# A nanobody against an Actinomycetes winged helix protein

The target was a winged helix DNA-binding domain-containing protein from Actinomycetes.

Target sequence: MTEQEEKPGRDPIFETGPRLALCALLQGAEWVDFATARDMLGATDSAISRHSRALEDAGYLEVRKGSVGRRPRTWFRLTKTGQTAIRSHLDWLTRLRETLDT

Starting nanobody binder, numbered sequentially along its chain: QVQLQESGGGLVQPGGSLRLSCAASGFTFSNYYMSWVRQAPGKGLEVVSDISGSSKSIYYADSVRGRFTISRDNAKNTLYLQMNSLKPEDTAVYYCAKDAPGDDLISPEYRGPGTQVTVSS

Folding the sequences together gives this model.
Amino acid sequence: MTEQEEKPGRDPIFETGPRLALCALLQGAEWVDFATARDMLGATDSAISRHSRALEDAGYLEVRKGSVGRRPRTWFRLTKTGQTAIRSHLDWLTRLRETLDT
Amino acid sequence: QVQLQESGGGLVQPGGSLRLSCAASGFTFSNYYMSWVRQAPGKGLEVVSDISGSSKSIYYADSVRGRFTISRDNAKNTLYLQMNSLKPEDTAVYYCAKDAPGDDLISPEYRGPGTQVTVSS
Repeated sequence: MTEQEEKPGRDPIFETGPRLALCALLQGAEWVDFATARDMLGATDSAISRHSRALEDAGYLEVRKGSVGRRPRTWFRLTKTGQTAIRSHLDWLTRLRETLDT
Repeated sequence: QVQLQESGGGLVQPGGSLRLSCAASGFTFSNYYMSWVRQAPGKGLEVVSDISGSSKSIYYADSVRGRFTISRDNAKNTLYLQMNSLKPEDTAVYYCAKDAPGDDLISPEYRGPGTQVTVSS
């Protein structure tokens, strides 16, 4: 039976730990640069690149490229769709946790 | 609102040293690259150095490498620049800047008012 009503909830893209963590870091719609995100997550360059590309392809992440003192720099920010998606996923996890407390 | 305030500038002889400080507030300091940017008289802006939030990634312009040391204290929300072996060419206004996409490092929203460093005999 197909549900007729859209409900906030689980999104499988966030069931990769690094993607969940990256989106949680980016809550608040501020731009965060690549190196800061990598370091806060304890991730490799390749992991950040792979997971940010997946989120960008899903429409959840904005990526801006530029340079600072002729050095390339990359910044990340959640899209409005991405903000909604991560919030819905975290709300779903919260509801799961609450059922464990009953 | 981002607030940045530089201090520690002054007049110094060639070969001397100065330490610049920048007090930051109005944002989560540890989440952002911070930069020192300078403008010599009649010249454009030059990024002197920058440092990631964790201090694990650091950049120096070739003109200052080996003489200047950038650091930060995230507990005190303070950025530093230790300047050694100063040369007359280092004479400039030095700005503390918060990281922002694109060319916004010189916008008042992302930088302090600056501190003058003058290196002269």

All structures and binding effects described here were computed, and none was measured.

## The CDR3 and CDR2 loops

In trial 1, the binder with p.Pro101Glu in CDR3 was predicted to bind worse than the running best, which was then the starting design. Neither version could be placed reliably on the target, so contacts offered no explanation. The substitution was dropped.

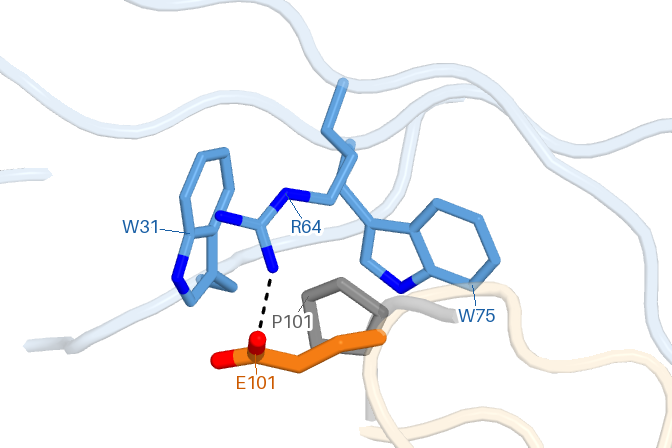
The binder's p.Pro101Glu, with the old side chain in gray, the new one in orange, and target Trp31, Arg64 and Trp75 in blue. Throughout, dashed lines are the polar contacts of just the one model drawn; the discussion ignores those that don't recur across predictions.

In trial 2, predicted binding went down with p.Ser54Asp/p.Ser57Gly/p.Ala100Ser, spanning CDR2 and CDR3. The binding mode remained uncertain, and the loss could not be assigned to any one substitution. None was kept.

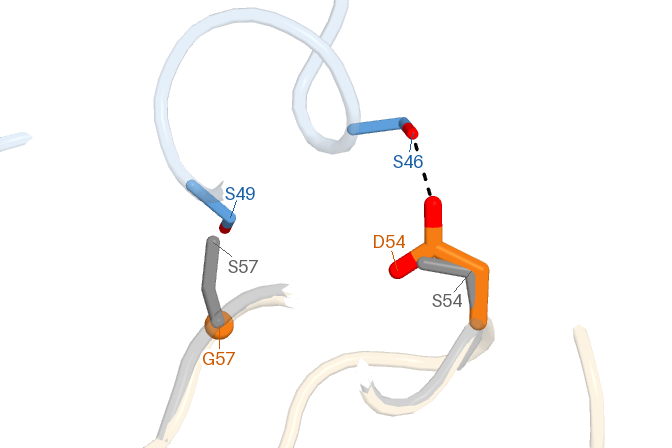
The substitutions p.Ser54Asp/p.Ser57Gly, with the old binder laid onto the new pose and target Ser46 and Ser49 drawn.

In trial 3, the binder carrying p.Tyr59Gln in CDR2 showed about the same computed affinity as the running best. The glutamine lay against target Arg71, whereas the tyrosine had had no dependable placement. This contact brought no evident advantage, and the tyrosine stayed.

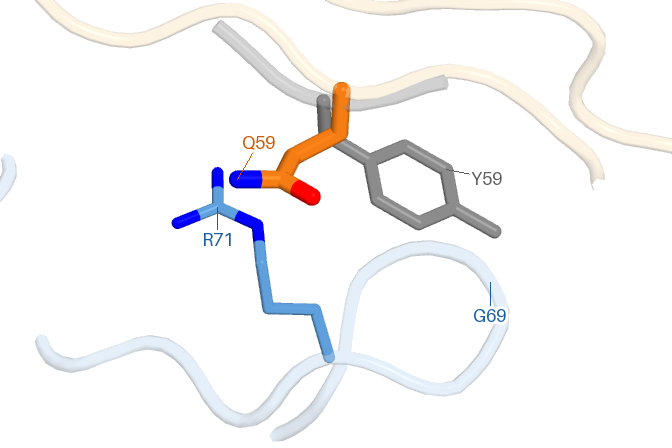
The binder's p.Tyr59Gln, with target Gly69 and Arg71.

## The CDR1 loop

Relative to the running best, p.Ser30Phe in trial 4 was predicted to bind about the same. A small polar side chain became a large aromatic one, but the complex was too poorly defined to identify a partner for either. The starting design remained the running best.

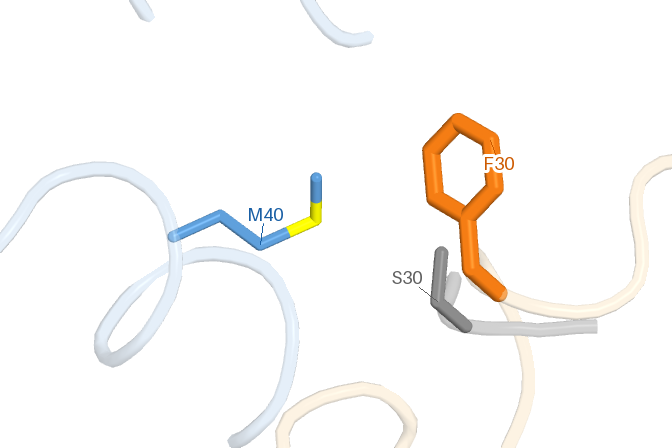
The binder's p.Ser30Phe, with target Met40.

With p.Asn31Leu in trial 5, predicted binding went up sharply. The previously unsettled binder took on a defined position, with its Leu31 resting against Leu25 in a target helix. Burying an asparagine amide is costly unless it finds hydrogen-bond partners, so leucine plausibly suited this nonpolar surface better. This design became the running best.

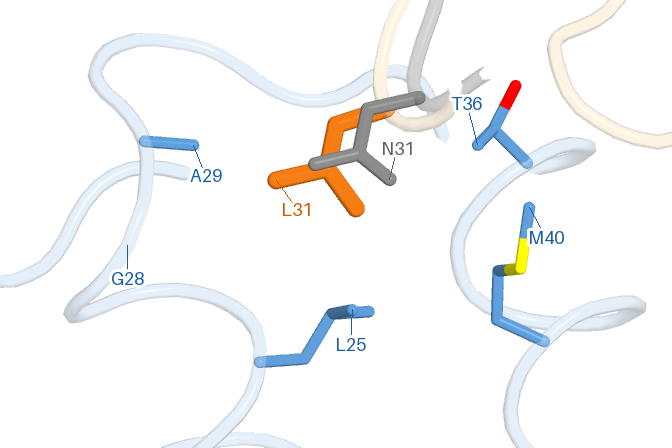
The binder's p.Asn31Leu, with target Leu25, Gly28, Ala29, Thr36 and Met40.

## Target Thr36 and the tryptophan patch

In trial 6, the binder carrying p.Gly53Arg in CDR2 showed a large loss of predicted affinity against the new running best. The backbone of binder Gly53 had formed a hydrogen bond to Thr36 in a target helix; with arginine, the binder no longer had a reliable placement. Such a close backbone approach probably left too little room for a long, charged side chain. Glycine was retained.

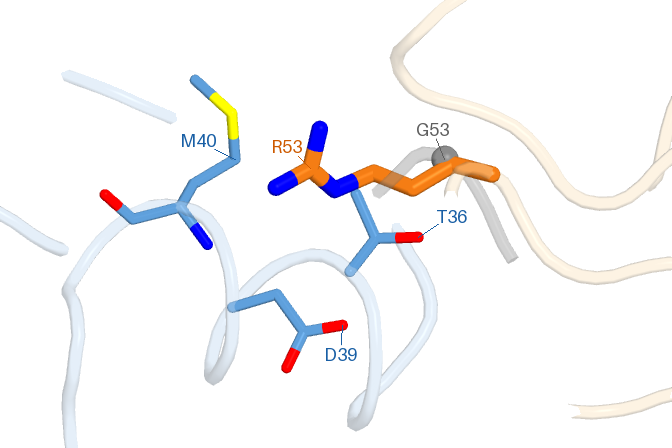
The binder's p.Gly53Arg, with target Thr36, Asp39 and Met40.

Relative to the running best, p.Tyr33Trp/p.Gly53Ser/p.Pro101Ile in trial 7 was expected to bind far worse. Beforehand, binder Tyr33 in CDR1 had leaned on target Asp33 and Arg73, binder Gly53 had hydrogen-bonded to target Thr36, and binder Pro101 had sat against target Trp31, Arg64 and Trp75. Afterwards no clear binding mode remained. With all three loops altered at once, the cause could not be singled out, and the set was discarded.

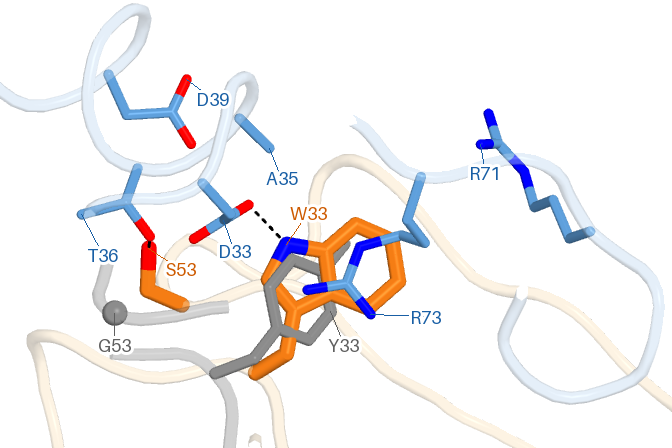
The binder's p.Tyr33Trp/p.Gly53Ser, with target Asp33, Ala35, Thr36, Asp39, Arg71 and Arg73.

In trial 8, modelled binding went down with p.Pro101Trp. The tryptophan met the same target residues as the proline: Trp31, Arg64 and Trp75. Proline stacks well on aromatic rings and restricts its own backbone, so the larger residue may have given up a snug fit or a favorable CDR3 shape. The proline stayed.

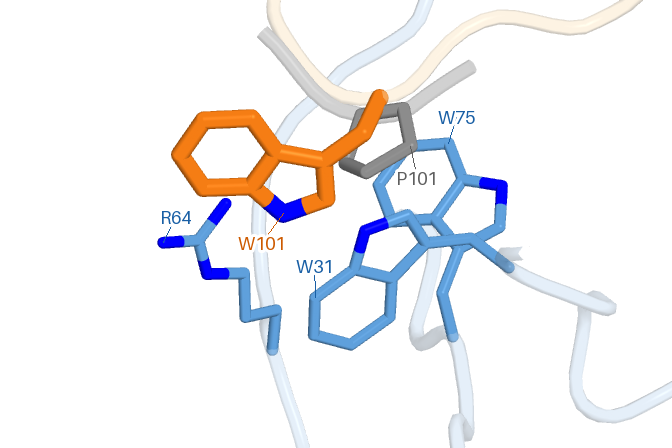
The binder's p.Pro101Trp, with target Trp31, Arg64 and Trp75.

In trial 9, the binder carrying p.Gly53Ala showed essentially no change in predicted affinity from the running best. Packing against target Thr36 replaced the backbone hydrogen bond. Binder Leu31 moved from target Leu25 to Met40, binder Val47 reached target Val68, and binder Lys56 lost its packing against target Asp39. A methyl group apparently fitted where arginine had not, and the hydrogen bond seemed replaceable. The substitution was not carried forward.

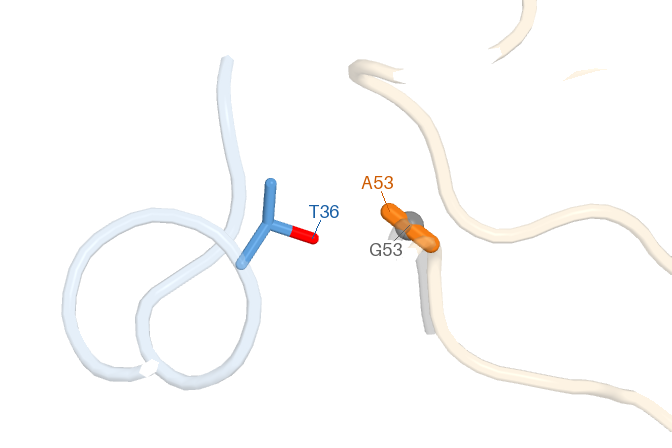
The binder's p.Gly53Ala, with target Thr36.

Relative to the running best, p.Pro101Ile alone in trial 10 was predicted to bind far worse. Isoleucine still touched target Trp31, Arg64 and Trp75, and binder Leu31 even gained a contact with target Met40, so the contacts did not explain the loss. Together with the tryptophan result, this suggested that proline's ring geometry mattered more than hydrophobic bulk. Isoleucine was rejected.

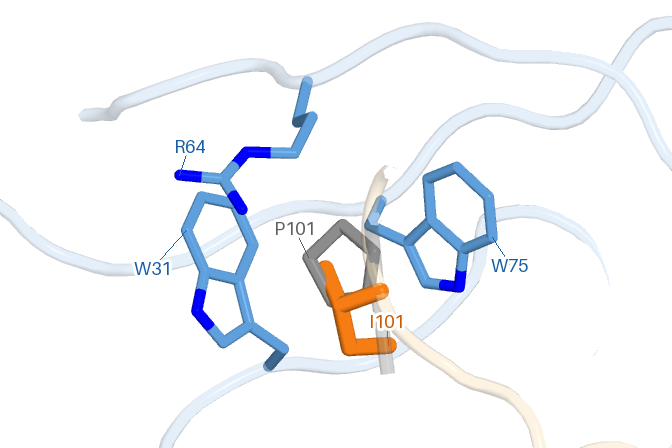
The binder's p.Pro101Ile, with target Trp31, Arg64 and Trp75.

## CDR2 and the target's charged residues

With p.Lys56Asn in trial 11, predicted binding stayed roughly level. The lysine had lain against target Asp39, which the shorter asparagine only grazed, while binder Leu31 picked up target Met40. A positive charge at this position therefore seemed to contribute little, despite the acidic neighbor. The running best was unchanged.

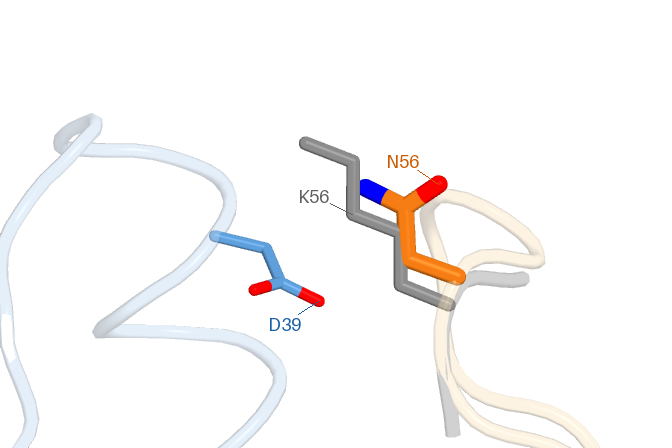
The binder's p.Lys56Asn, with target Asp39.

In trial 12, the binder carrying p.Asp50Gln showed a loss of computed affinity in comparison to the running best. The aspartate had formed a salt bridge with Arg71 on a target strand. Glutamine hydrogen-bonded to that arginine and touched target Val68, but a neutral amide probably could not replace the attraction between opposite charges. The aspartate was kept.

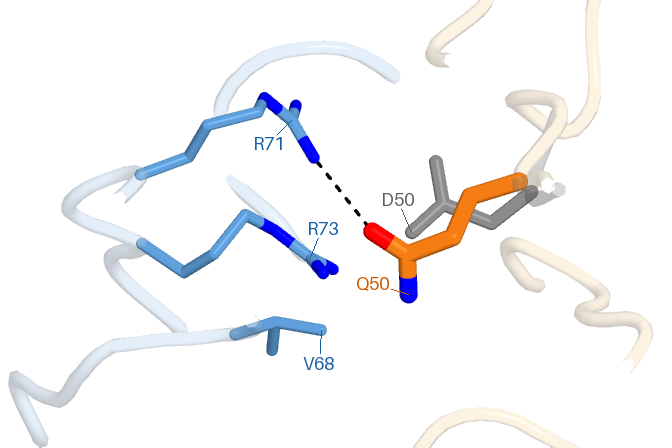
The binder's p.Asp50Gln, with target Val68, Arg71 and Arg73.

Relative to the running best, p.Tyr59Gln in trial 13 was predicted to bind worse. Both side chains packed against target Arg71, but with glutamine the salt bridge from binder Asp50 to that arginine disappeared. The tyrosine ring may have held the arginine in position, a role that would have counted for little in the unsettled complex of trial 3. Tyrosine was again retained.

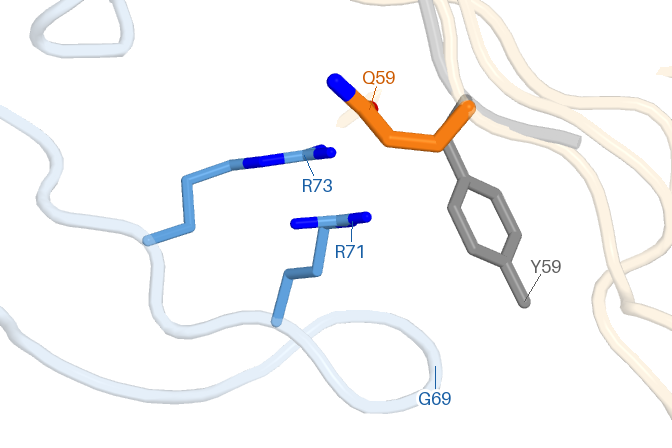
The binder's p.Tyr59Gln, with target Gly69, Arg71 and Arg73.

## Around target Asp39 and Met40

In trial 14, predicted binding went up with p.Ser30Phe in CDR1. The serine had only brushed target Thr36 and Met40, whereas the phenylalanine settled against that methionine, whose flexible, sulfur-containing side chain suits an aromatic ring. The same substitution had made no difference in trial 4, so its benefit probably depended on the binding mode that came with binder Leu31. This design became the running best.

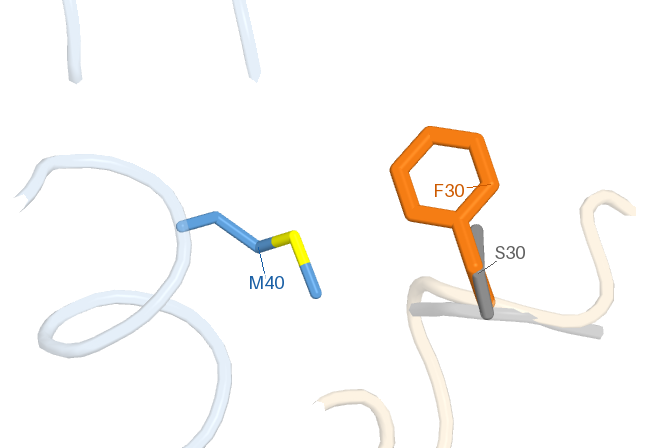
The substitution p.Ser30Phe, shown with target Met40.

In trial 15, the binder carrying p.Ser55Gly/p.Lys56Met/p.Asp104Lys showed a gain in predicted affinity over the running best. Binder Met56 lay against target Asp39 as the lysine had, while binder positions 55 in CDR2 and 104 in CDR3 made no consistent target contact before or after. Binder Asp50 gained a salt bridge with target Arg73. An indirect effect on loop shape or charge balance was plausible, although no single substitution could be credited. All three were carried forward.

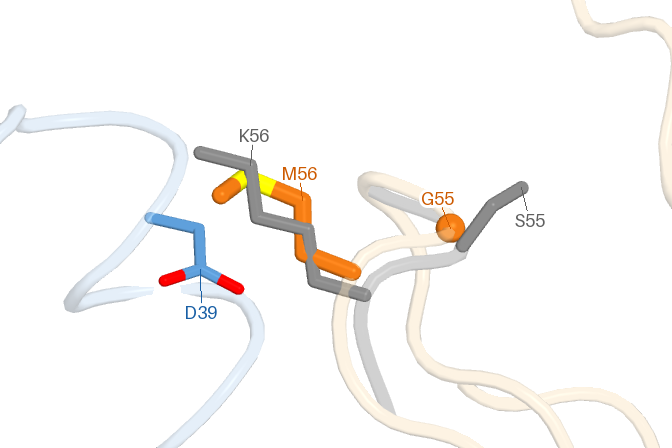
The binder's p.Ser55Gly/p.Lys56Met, with target Asp39.

Relative to this running best, p.Ser52Gln/p.Met56His/p.Pro101Ile in trial 16 was expected to bind far worse. Binder Ser52 had scarcely reached target Thr36 and Asp39; glutamine packed against target Ala35 and Thr36 and hydrogen-bonded to the target's Ala35 backbone and Asp39. Binder His56 also hydrogen-bonded to that aspartate, in place of methionine's packing. However, binder Gly53 lost its bond to target Thr36, and binder Ser54 its packing against target Asp39.

The isoleucine kept proline's partners but had been very damaging alone in trial 10, so it may have accounted for much of the loss. The new hydrogen bonds did not rescue the design, which was set aside.

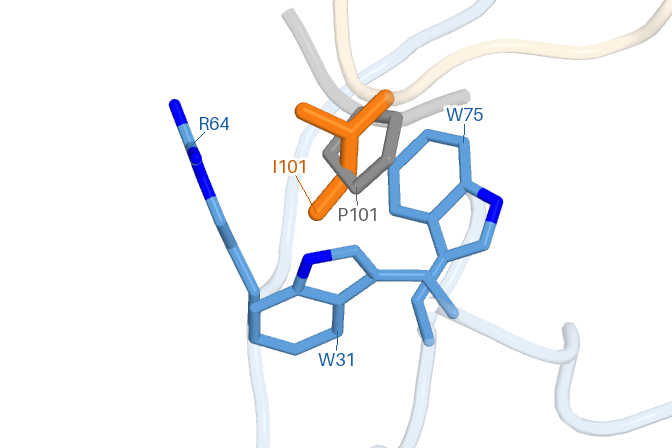
The p.Pro101Ile substitution of trial 16, with target Trp31, Arg64 and Trp75.

With p.Phe30Tyr/p.Ser54Met/p.Pro101Trp in trial 17, modelled binding went down. Binder Tyr30 preserved the contact with target Met40, and binder Trp101 those with target Trp31, Arg64 and Trp75. Binder Met54 packed against target Asp39 and Met40 but lacked serine's hydrogen bond to the aspartate. The tryptophan had already been unfavorable alone, leaving the effects of the other two substitutions unresolved. None was adopted.

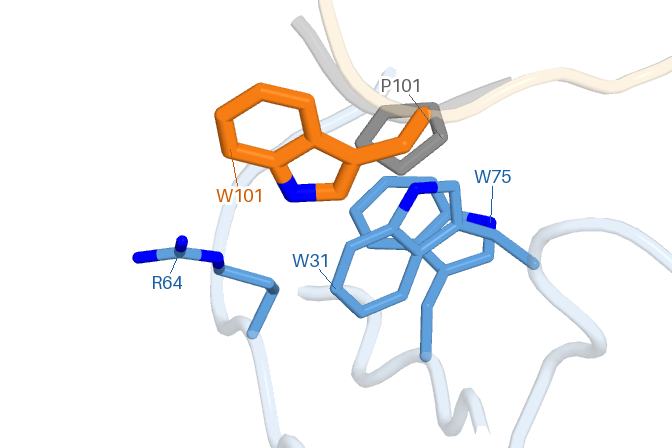
The p.Pro101Trp substitution of trial 17, with target Trp31, Arg64 and Trp75.

## Around the target's strand arginines

In trial 18, the binder carrying p.Asp50Trp in CDR2 showed a large loss of predicted affinity against the running best. Salt bridges with target Arg71 and Arg73 gave way to packing against target Val68 and Arg71 and a hydrogen bond to that valine's backbone. Binder Val47 and Tyr59 gained contacts with target Val68 and Gly69, respectively. On the helix side, binder Gly53 lost its bond to target Thr36, and binder Ser54 and Met56 their packing against target Asp39. Besides removing the charge, the bulky ring probably displaced CDR2. The aspartate stayed.

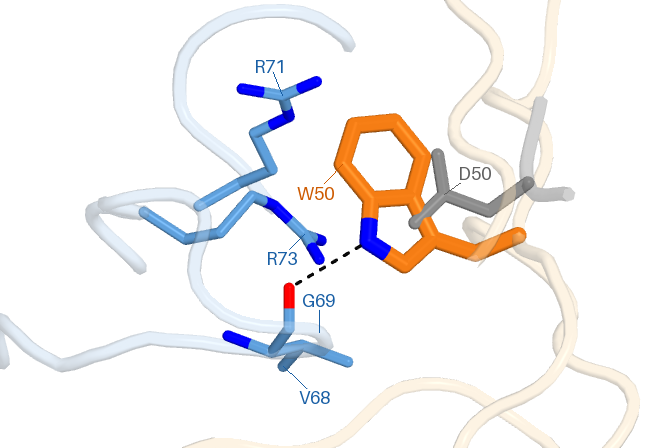
The binder's p.Asp50Trp, with target Val68, Gly69, Arg71 and Arg73.

Relative to the running best, p.Gly53Asp/p.Ser57Ala/p.Asp99Thr in trial 19 was predicted to bind far worse. Binder Gly53 had hydrogen-bonded to target Thr36, and binder Ser57 had merely skimmed target Ala35, Arg38 and Asp39. Binder Asp99 in CDR3, although near the like charge of target Asp33, had formed a salt bridge with target Arg73 and both packed against and hydrogen-bonded to target Trp75. The variant had no dependable placement and was discarded. Crowding at binder position 53 and loss of the salt bridge were plausible causes that could not be separated.

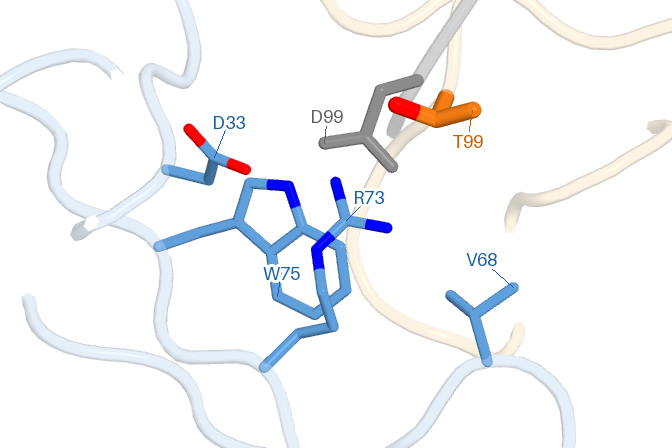
The binder's p.Asp99Thr, with target Asp33, Val68, Arg73 and Trp75.

## The whole interface

The best design overall came from trial 15 and carried p.Ser30Phe/p.Asn31Leu/p.Ser55Gly/p.Lys56Met/p.Asp104Lys. It was predicted to bind far better than the starting design, with moderate confidence in the modelled interface.

Final sequence: QVQLQESGGGLVQPGGSLRLSCAASGFTFFLYYMSWVRQAPGKGLEVVSDISGSGMSIYYADSVRGRFTISRDNAKNTLYLQMNSLKPEDTAVYYCAKDAPGDKLISPEYRGPGTQVTVSS

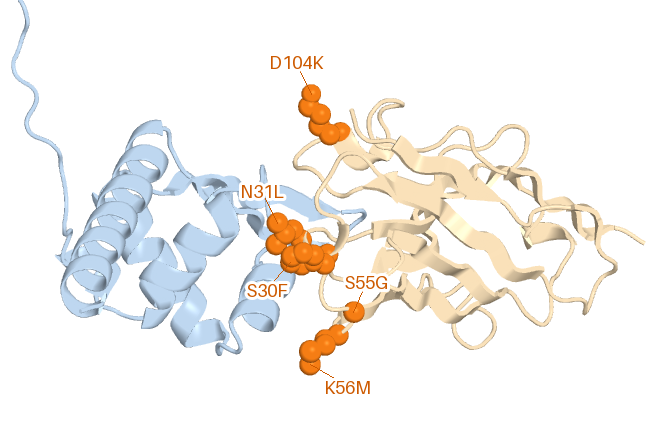
The whole final complex, with the target in pale blue, the binder in pale orange, and side chains that differ from the start as orange spheres.

The predictions favored a binder that met the target's helical surface with nonpolar CDR1 side chains: above all Leu31 against target Leu25, and then Phe30 against target Met40. Opposite target Arg71 and Arg73 they favored a negative charge at binder position 50, apparently supported by an aromatic Tyr59. They also favored proline at binder position 101 against the target's tryptophans, and glycine or alanine at position 53 beside target Thr36. Binder position 56 was more tolerant.

Other binder contacts were never tested singly: Tyr32 with the backbone of target Glu30, Tyr33 with target Asp33 and Arg73, Ser54 with target Asp39, Asp99 with target Arg73 and Trp75, and Leu105 with target Val68.

The binder changes to avoid, according to the predictions, were a large side chain at position 53, a neutral or bulky one at 50, loss of the ring at 59, and replacement of Pro101, even by residues that kept its contacts.